Mutating an antibody Fv against a DUF3297 family protein

The target is a DUF3297 family protein from Erythrobacter sp.

Target sequence: MSEETNPATNSGDVPPDHLSVNPRNSAFDAEVLGRGVGIKFKGRVRTDIEEYSISEGWVRVQAGKTTDRKGQPLTIKLNGPVEAWFEDLGENPPVAKKS

Starting Fv, with heavy (HC) and light (LC) chains each numbered sequentially: VH: EVQLVESGGGLIQPGGSLRLSCVVSGFTFSYYWLSWIRQAPGKGLEWVSVIWLDDDTNYADSVKGRFTISRDSSQNTLYLQMNSLRAEDTAVYYCARGYRPLGAWGQGTLVTVSS VL: DIQMTQSPSPLSASVGDRVTITCQASQDISYYLNWYQQKPGKAPKLLIHDLVLLNAGVPSRFSGSGSGTDFTFTISSLQPEDIATYYCQQYSSGTGTFGGGTKVEIK

Predicted complex (target, then binder):
């Protein structure tokens, strides 16, 4: 019998552990993203997150107007607690988070 | 419900100044990028300015140095200070909640710059 | 600023037709592209964000595709309520440049 549940086994109707809006990223999932995904990082709701990992504890965001050498927005990874939920579930949706 | 309401438009002579306001409700102001977009009568949409979550800002080349975007989260208000106005600045000015989730726009306020 | 070239404009089609609108960016903008619908006298409405993602409540007949500098917006079966002007917008490099718009009319 398993005596332990790992963070990847969040119960209920919740977003996946790793998700990206970038269609070339392996964590991209249009069906999941089409439901609307709310994200909380370090206790604050963020709407600028392009990618997250709940189990690894990070989000990826644009760093303001700063660009990389190719003229694309510079993105940075910020470490901290991540929670996510589906926005189509109304009030008090199940929340994915690291246990 | 999400609402954005622009005000402060009007008729002004070239070289004059106006300050536009956008009062928002129905969402947490500090969670979103915010933008100004304009549309000259009978023309297409033109991006004007954006303010990010960290209050960094950027502007279209056509307004850089003349326009300033800012916000006051305590009053749920986004501003556009427009200085040294020119005839080509004549447009309906929209505020919008930008990035994710997207799609909330105000109804616009008309700025007319004419002698 | 990044230039966005949008075509065709205008476009006439019949109800039920597949409608295709294109945008070309002056430089690689990755997936940082949105599509908007604007009906006469109304504020624009977001349809598609981040290249391919439908905004909430947008019918599945709308879709986006493309990469790099070349992008396509498709209405799979044109409906009477789709009469509008459509705009692409890049938000790469900290700017938000719009294309010139495509007015879609029902013939």
């Amino acid at each position: 019998m398993s005596e332990e549940t790992n963070p990847a086994t969040n119960s209920g109707d919740v977003p996946p552990d790793h998700l990206s809006v970038n269609p070339r990223n392996s964590a991209f999932d249009a069906e999941v993203l089409g439901r609307g995904v709310g994200i909380k990082f370090k206790g604050r709701v963020r709407t600028d997150i392009e990618e997250y990992s709940i189990s690894e504890g990070w989000v990826r965001v644009q760093a303001g107007k700063t660009t990389d050498r190719k003229g694309q927005p510079l993105t940075i990874k910020l470490n901290g607690p991540v929670e996510a939920w589906f926005e189509d579930l109304g009030e008090n949706p199940p929340v994915a988070k690291k246990s | 419900e999400v609402q954005l309401v622009e005000s402060g438009g009007g008729l002004i002579q070239p070289g004059g100044s106006l300050r536009l306001s956008c009062v928002v409700s129905g969402f947490t102001f500090s969670y979103y990028w915010l933008s100004w977009i304009r549309q000259a009568p009978g023309k297409g949409l033109e991006w004007v300015s954006v303010i990010w979550l960290d209050d960094d800002t950027n502007y279209a080349d056509s307004v850089k140095g003349r326009f300033t975007i800012s916000r006051d989260s305590s009053q749920n208000t986004l501003y556009l200070q427009m200085n040294s106005l020119r005839a080509e600045d004549t447009a309906v000015y929209y505020c919008a909640r930008g990035y994710r989730p997207l799609g909330a726009w105000g109804q616009g306020t008309l700025v007319t710059v004419s002698s | 600023d990044i230039q966005m070239t949008q075509s065709p404009s205008p476009l006439s089609a019949s109800v039920g037709d597949r409608v295709t609108i294109t945008c070309q960016a002056s430089q690689d903008i990755s997936y940082y592209l949105n599509w908007y619908q604007q009906k006469p006298g109304k504020a624009p409405k977001l349809l598609i964000h981040d290249l391919v993602l439908l905004n909430a409540g947008v019918p599945s007949r709308f879709s986006g595709s493309g990469s790099g500098t070349d992008f396509t917006f498709t209405i799979s079966s044109l409906q009477p309520e789709d009469i509008a002007t459509y705009y692409c917008q890049q938000y790469s490099s900290g700017t938000g440049t719009f294309g010139g718009g495509t007015k879609v009319e029902i013939k």

Every structure and every effect on binding described here is computed rather than measured.

The LC Y31->P mutant, set against the starting parent, is predicted to be a much weaker binder. In CDR-L1, the tyrosine lies against the target's loop residues V21, N22 and P23 and hydrogen bonds to its E50. With proline, no reliable complex emerges. Proline removes the ring and constrains the backbone, and either could be responsible.

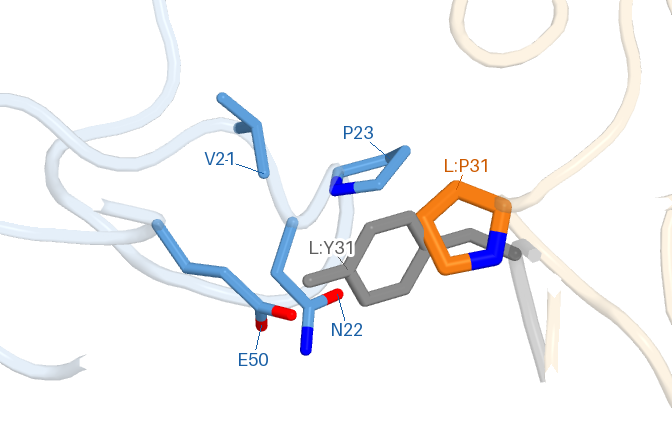
LC Y31->P beside target V21, N22, P23 and E50, with the old side chain gray, the new one orange and the target's residues blue. Here and below, any dashes link polar atoms that lie close in one sampled model; only those that persist from model to model count as bonds in the text.

LC L53->V likely makes the Fv a looser binder than the parent. This CDR-L2 leucine rests on a hydrophobic patch made of target F28 and the helix residues A30 and L33. Valine keeps F28 and L33 but loses A30, and a hydrogen bond from LC S93 to the backbone of target G71 also disappears. The shorter side chain probably fills the patch less well.

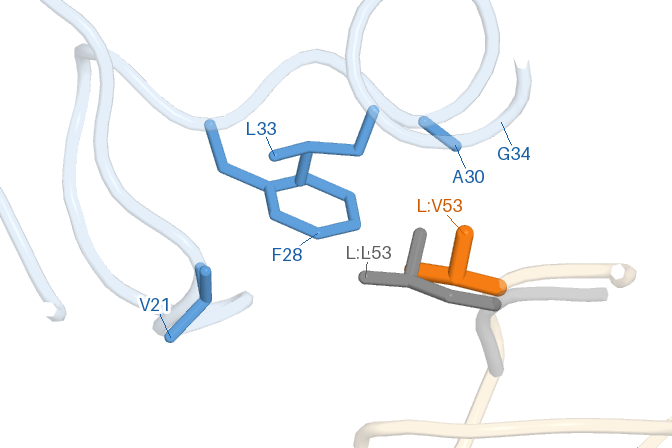
LC L53->V beside target V21, F28, A30, L33 and G34.

For HC D56->Y + LC D50->L, the predicted verdict is a large loss. HC D56, in CDR-H2, only grazes target K65, while LC D50, in CDR-L2, sits against target V21. The mutant cannot be placed on the target with confidence. Both mutations replace a negative charge with a larger, greasier group, and their effects cannot be separated.

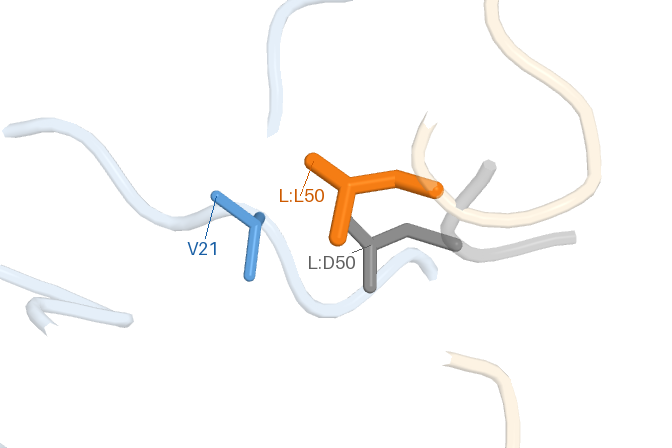
LC D50->L beside target V21.

The LC L53->W + LC S92->I mutant is modelled as binding far more weakly than the parent. LC L53 covers the target's F28 patch, and LC S92, in CDR-L3, brushes target G71, Q72 and P73. No dependable binding pose remains. Both replacements add bulk, so crowding is plausible at either site.

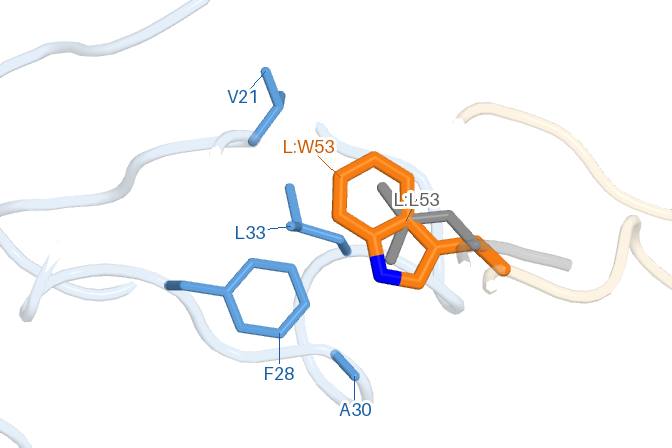
LC L53->W beside target V21, F28, A30 and L33.

LC Y32->D is expected to loosen binding greatly. This CDR-L1 tyrosine hydrogen bonds to E50 on a target strand and packs against both that residue and P73. Aspartate gives no convincing complex, probably because it removes the ring and brings a negative charge toward the target's glutamate.

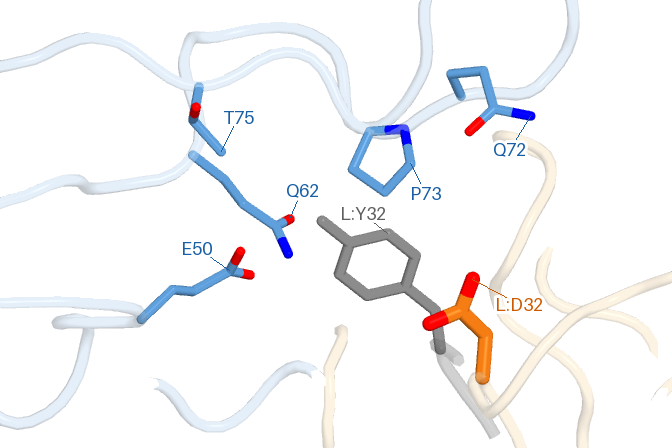
LC Y32->D beside target E50, Q62, Q72, P73 and T75.

For LC L53->I, the computed verdict is neutral. Isoleucine holds on to target F28 and L33 and trades A30 for V21. Like valine, it loses both A30 and the LC S93 bond to target G71, so those losses alone do not explain valine's result. A side chain of leucine's size seems to matter more than its exact branching.

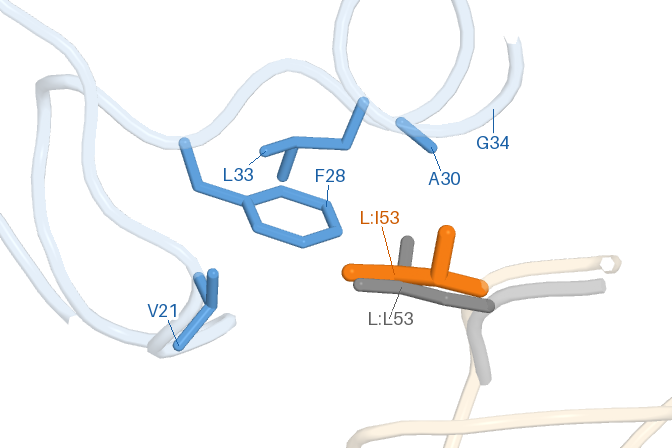
LC L53->I beside target V21, F28, A30, L33 and G34.

The HC Y99->L mutant is predicted to bind about as well as the parent. Neither side chain at this CDR-H3 position makes lasting contact with the target. The LC S93 bond to target G71 again vanishes without evident cost. The parent is still the starting Fv.

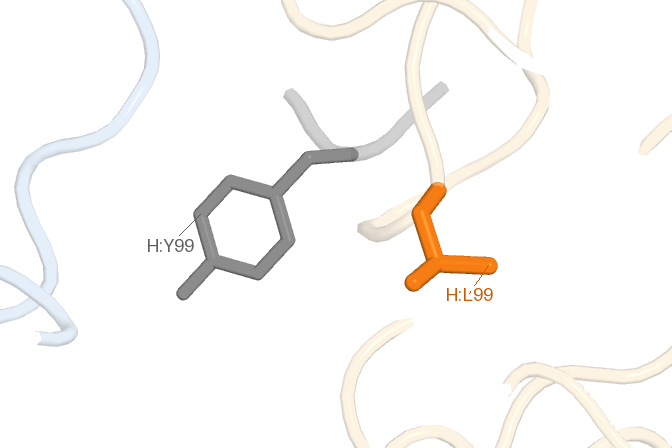
HC Y99->L, with the old binder laid onto the new pose and no target residue near enough to draw.

HC L53->F likely makes the Fv a tighter binder. This CDR-H2 position packs against the target's loop residue D48 both before and after. A flat ring may cover that loop better, but the unchanged contact does not explain the gain. This mutant becomes the parent.

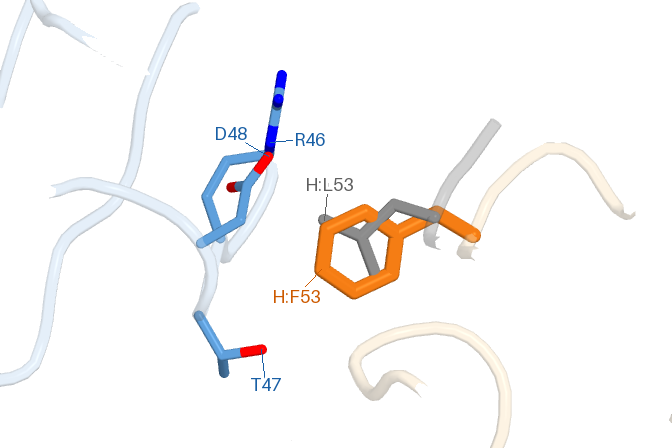
HC L53->F beside target R46, T47 and D48.

For HC Y31->R + LC Y32->Q, the prediction is a large loss. HC Y31, in CDR-H1, leans on target V45 and hydrogen bonds through its backbone to T47, while LC Y32 engages target E50 and P73. The mutant finds no trustworthy pose. Flexible polar side chains may be poor substitutes for these rings, though the loss cannot be assigned to either.

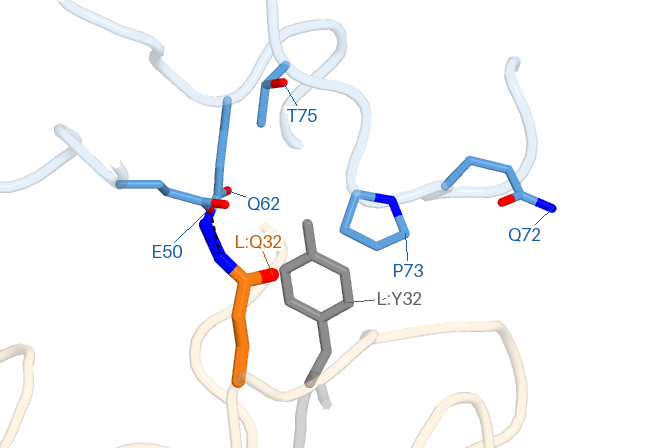
LC Y32->Q beside target E50, Q62, Q72, P73 and T75.

The HC Y32->R mutant, set against the parent, is computed to be a far weaker binder. This CDR-H1 tyrosine rests on target T47, and with arginine the placement of the Fv becomes uncertain. The target's loop already carries R44 and R46, so an added positive charge may be unwelcome, on top of the lost ring.

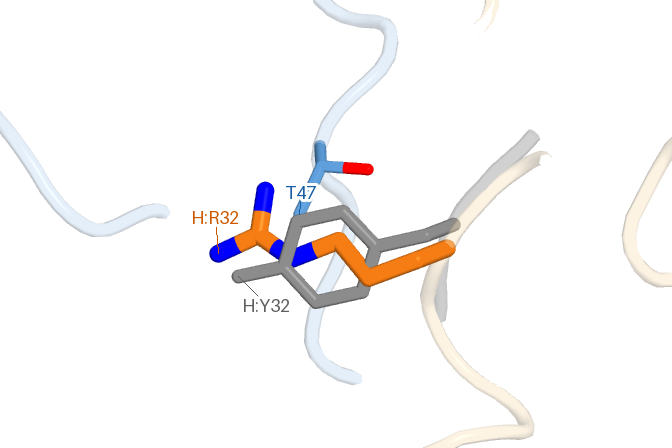
HC Y32->R beside target T47, with the mutant laid onto the earlier design's pose.

HC L102->N + LC Y31->F is expected to tighten binding. HC position 102, in CDR-H3, has no steady hold on the target in either form. LC F31 keeps the packing on target V21, N22 and P23 but lacks the hydroxyl that bonded to E50. Meanwhile CDR-L3 gains backbone hydrogen bonds, from LC Y91 and S93 to target Q62 and from LC G94 to the backbone of target G64. Better seating of that loop may account for the gain, but neither mutation can take the credit alone. Both pass into the new parent.

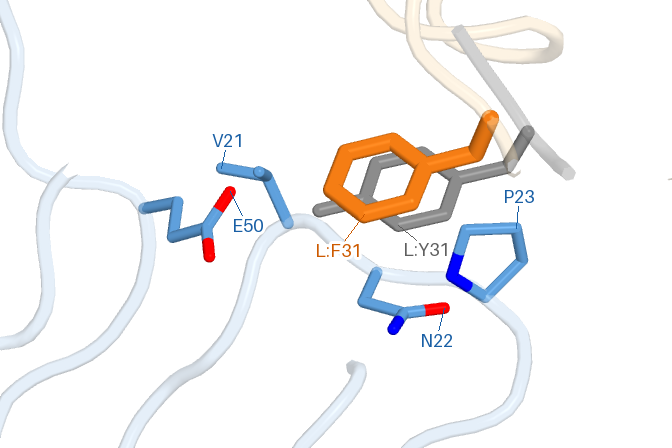
LC Y31->F beside target V21, N22, P23 and E50.

For LC V52->F, the modelled verdict is a large loss. Both side chains at this CDR-L2 position touch target P23 and F28, but the Fv shifts. HC Y31 loses target V45 and T47, and HC F53 leaves target D48. New contacts from HC W33, HC D56 and LC D28, to target Q62, K65 and Q72 respectively, do not compensate. The ring appears too large for its space, levering the HC off its loop.

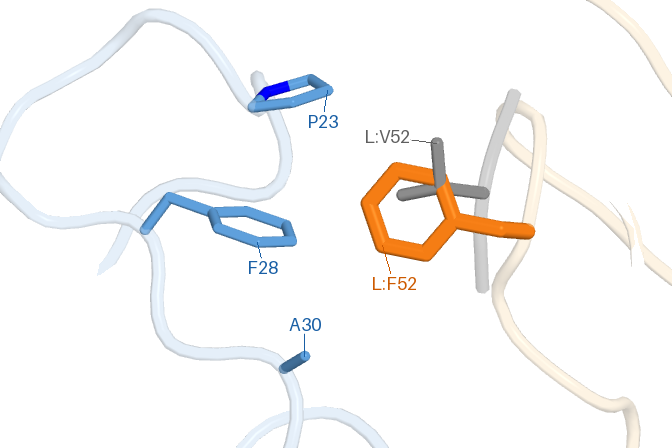
LC V52->F beside target P23, F28 and A30.

The HC P101->R mutant is predicted to be a stronger binder than the parent. The CDR-H3 proline makes no consistent contact, whereas arginine packs against target G36 and forms a salt bridge with E87. Its neighbor HC R100 also gains a hydrogen bond to the backbone of target D48. The long cationic side chain seems to reach an unused acidic partner, and removing proline may let the loop settle. This mutant becomes the parent.

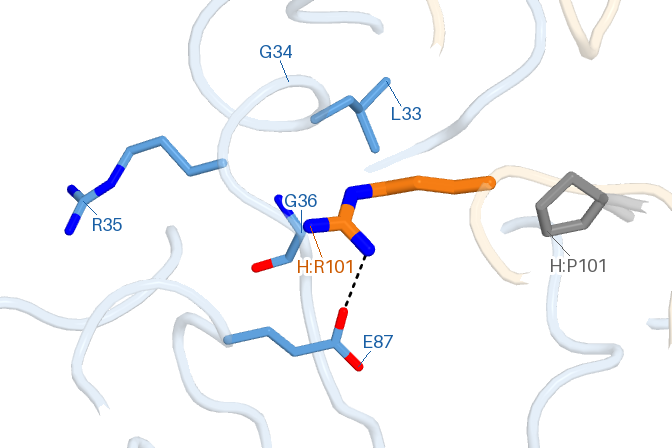
HC P101->R beside target L33, G34, R35, G36 and E87, with the old binder laid onto the new pose.

HC R101->T + LC Y32->Q likely makes the Fv a much looser binder. Threonine gives up target G36 and the E87 salt bridge. Glutamine keeps the hydrogen bond to target E50 and the contact with P73, but not the tyrosine's packing on E50 and Q62. HC N58, LC V52 and LC S92 also lose packing contacts. Either mutation could contribute, and keeping the E50 hydrogen bond is evidently not enough.

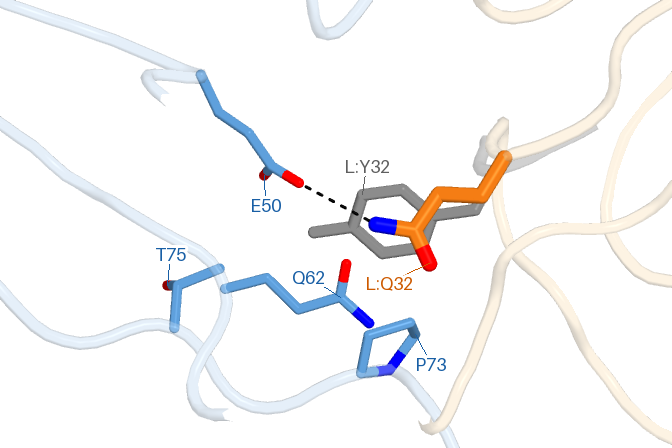
LC Y32->Q beside target E50, Q62, P73 and T75.

For the reversion HC F53->L, the predicted verdict is neutral. Both side chains pack against target R46 and D48. The ring's earlier advantage therefore seems to depend on the rest of the Fv, which has since changed. The parent keeps phenylalanine.

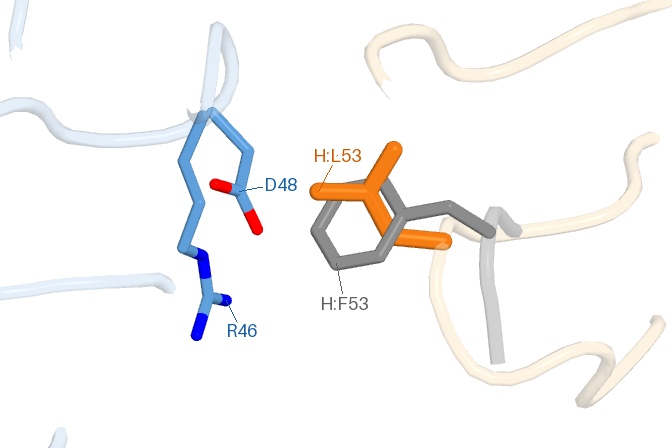
HC F53->L beside target R46 and D48.

The HC N58->E mutant is expected to bind much more weakly than the parent. The CDR-H2 asparagine packs against target K65, and glutamate forms a salt bridge with it instead. Elsewhere, however, HC Y31 loses its hydrogen bond to target T47, HC R100 loses its bond to target D48, and LC V52 leaves target P23. An attractive charge pair can apparently cost more across the interface than it earns locally.

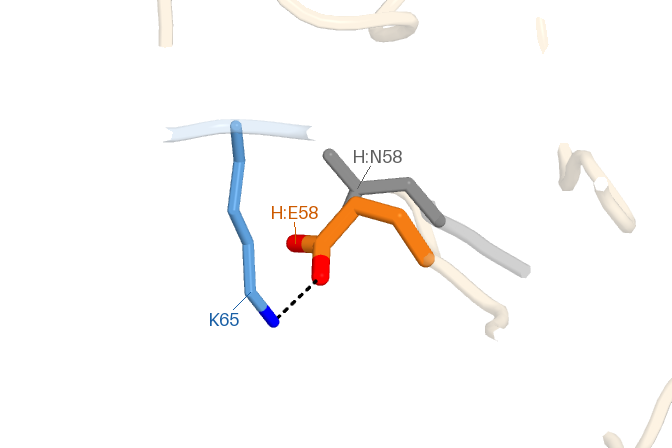
HC N58->E beside target K65.

HC Y32->S + LC S93->Y likely loosens binding a great deal. The small HC serine no longer holds target T47, while the CDR-L3 tyrosine packs on target G71 in place of the backbone bond to Q62. HC Y31 slips from target V45 and T47 to R44, HC F53 loses target D48, and LC L53 picks up target V21. The weakened HC grip is a plausible cause, but either mutation could produce it.

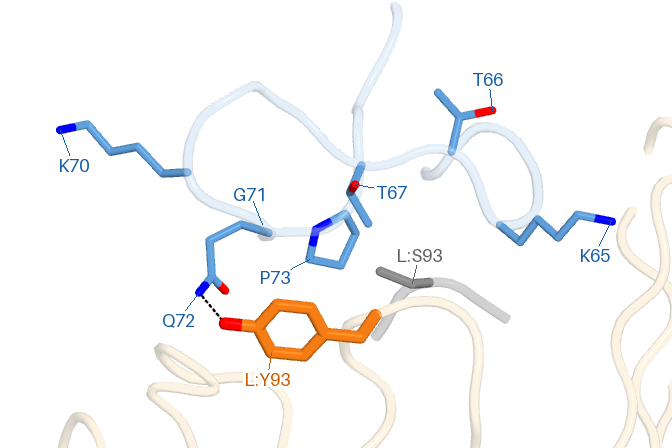
LC S93->Y beside target K65, T66, T67, K70, G71, Q72 and P73.

For the reversion LC F31->Y, the computed verdict is neutral. Tyrosine packs on target V21, N22 and P23 just as phenylalanine does, and restores the hydrogen bond to E50. The ring thus seems to matter and the hydroxyl little, so the earlier paired gain should not simply be credited to phenylalanine. The parent is unchanged.

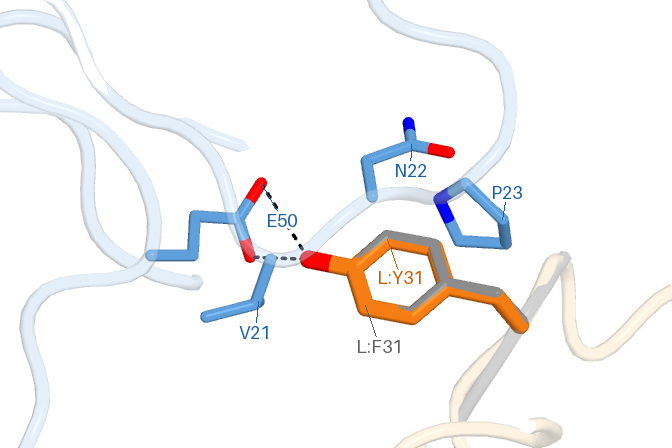
LC F31->Y beside target V21, N22, P23 and E50.

The best design carries HC L53->F + HC P101->R + HC L102->N + LC Y31->F. It is predicted to bind far better than the starting Fv, with a confidently modelled interface.

Final sequence: VH: EVQLVESGGGLIQPGGSLRLSCVVSGFTFSYYWLSWIRQAPGKGLEWVSVIWFDDDTNYADSVKGRFTISRDSSQNTLYLQMNSLRAEDTAVYYCARGYRRNGAWGQGTLVTVSS VL: DIQMTQSPSPLSASVGDRVTITCQASQDISFYLNWYQQKPGKAPKLLIHDLVLLNAGVPSRFSGSGSGTDFTFTISSLQPEDIATYYCQQYSSGTGTFGGGTKVEIK

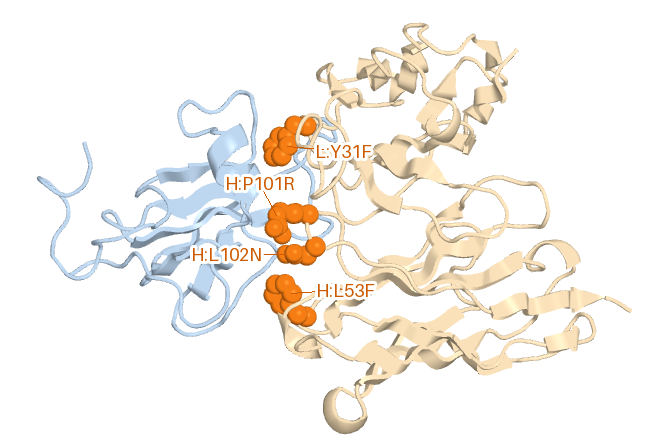
The final complex, with the target pale blue, the binder pale orange and the side chains that differ from the start as orange spheres.

Against this target, the predictions favor an aromatic ring at LC 31, over the target's V21 to P23 loop, and tyrosine at LC 32, against target E50, Q62 and P73. The patch around target F28 suits a small valine at LC 52 and leucine or isoleucine at LC 53. The CDR-L3 backbone lies best along target Q62 and G64.

On the HC, the predictions favor keeping Y31 and Y32 against target V45 and T47, with phenylalanine or leucine at 53 over target R46 and D48. Arginine at HC 101 pairs with target E87, while the original HC R100 pairs with target E50. Target K65 is held by HC D56, T57 and N58.

They disfavor proline at LC 31, aspartate at LC 32, arginine at HC 32, a bulky ring at LC 52, the shorter valine at LC 53 and glutamate at HC 58. A new contact appears worthwhile only when both chains keep their existing hold on the target.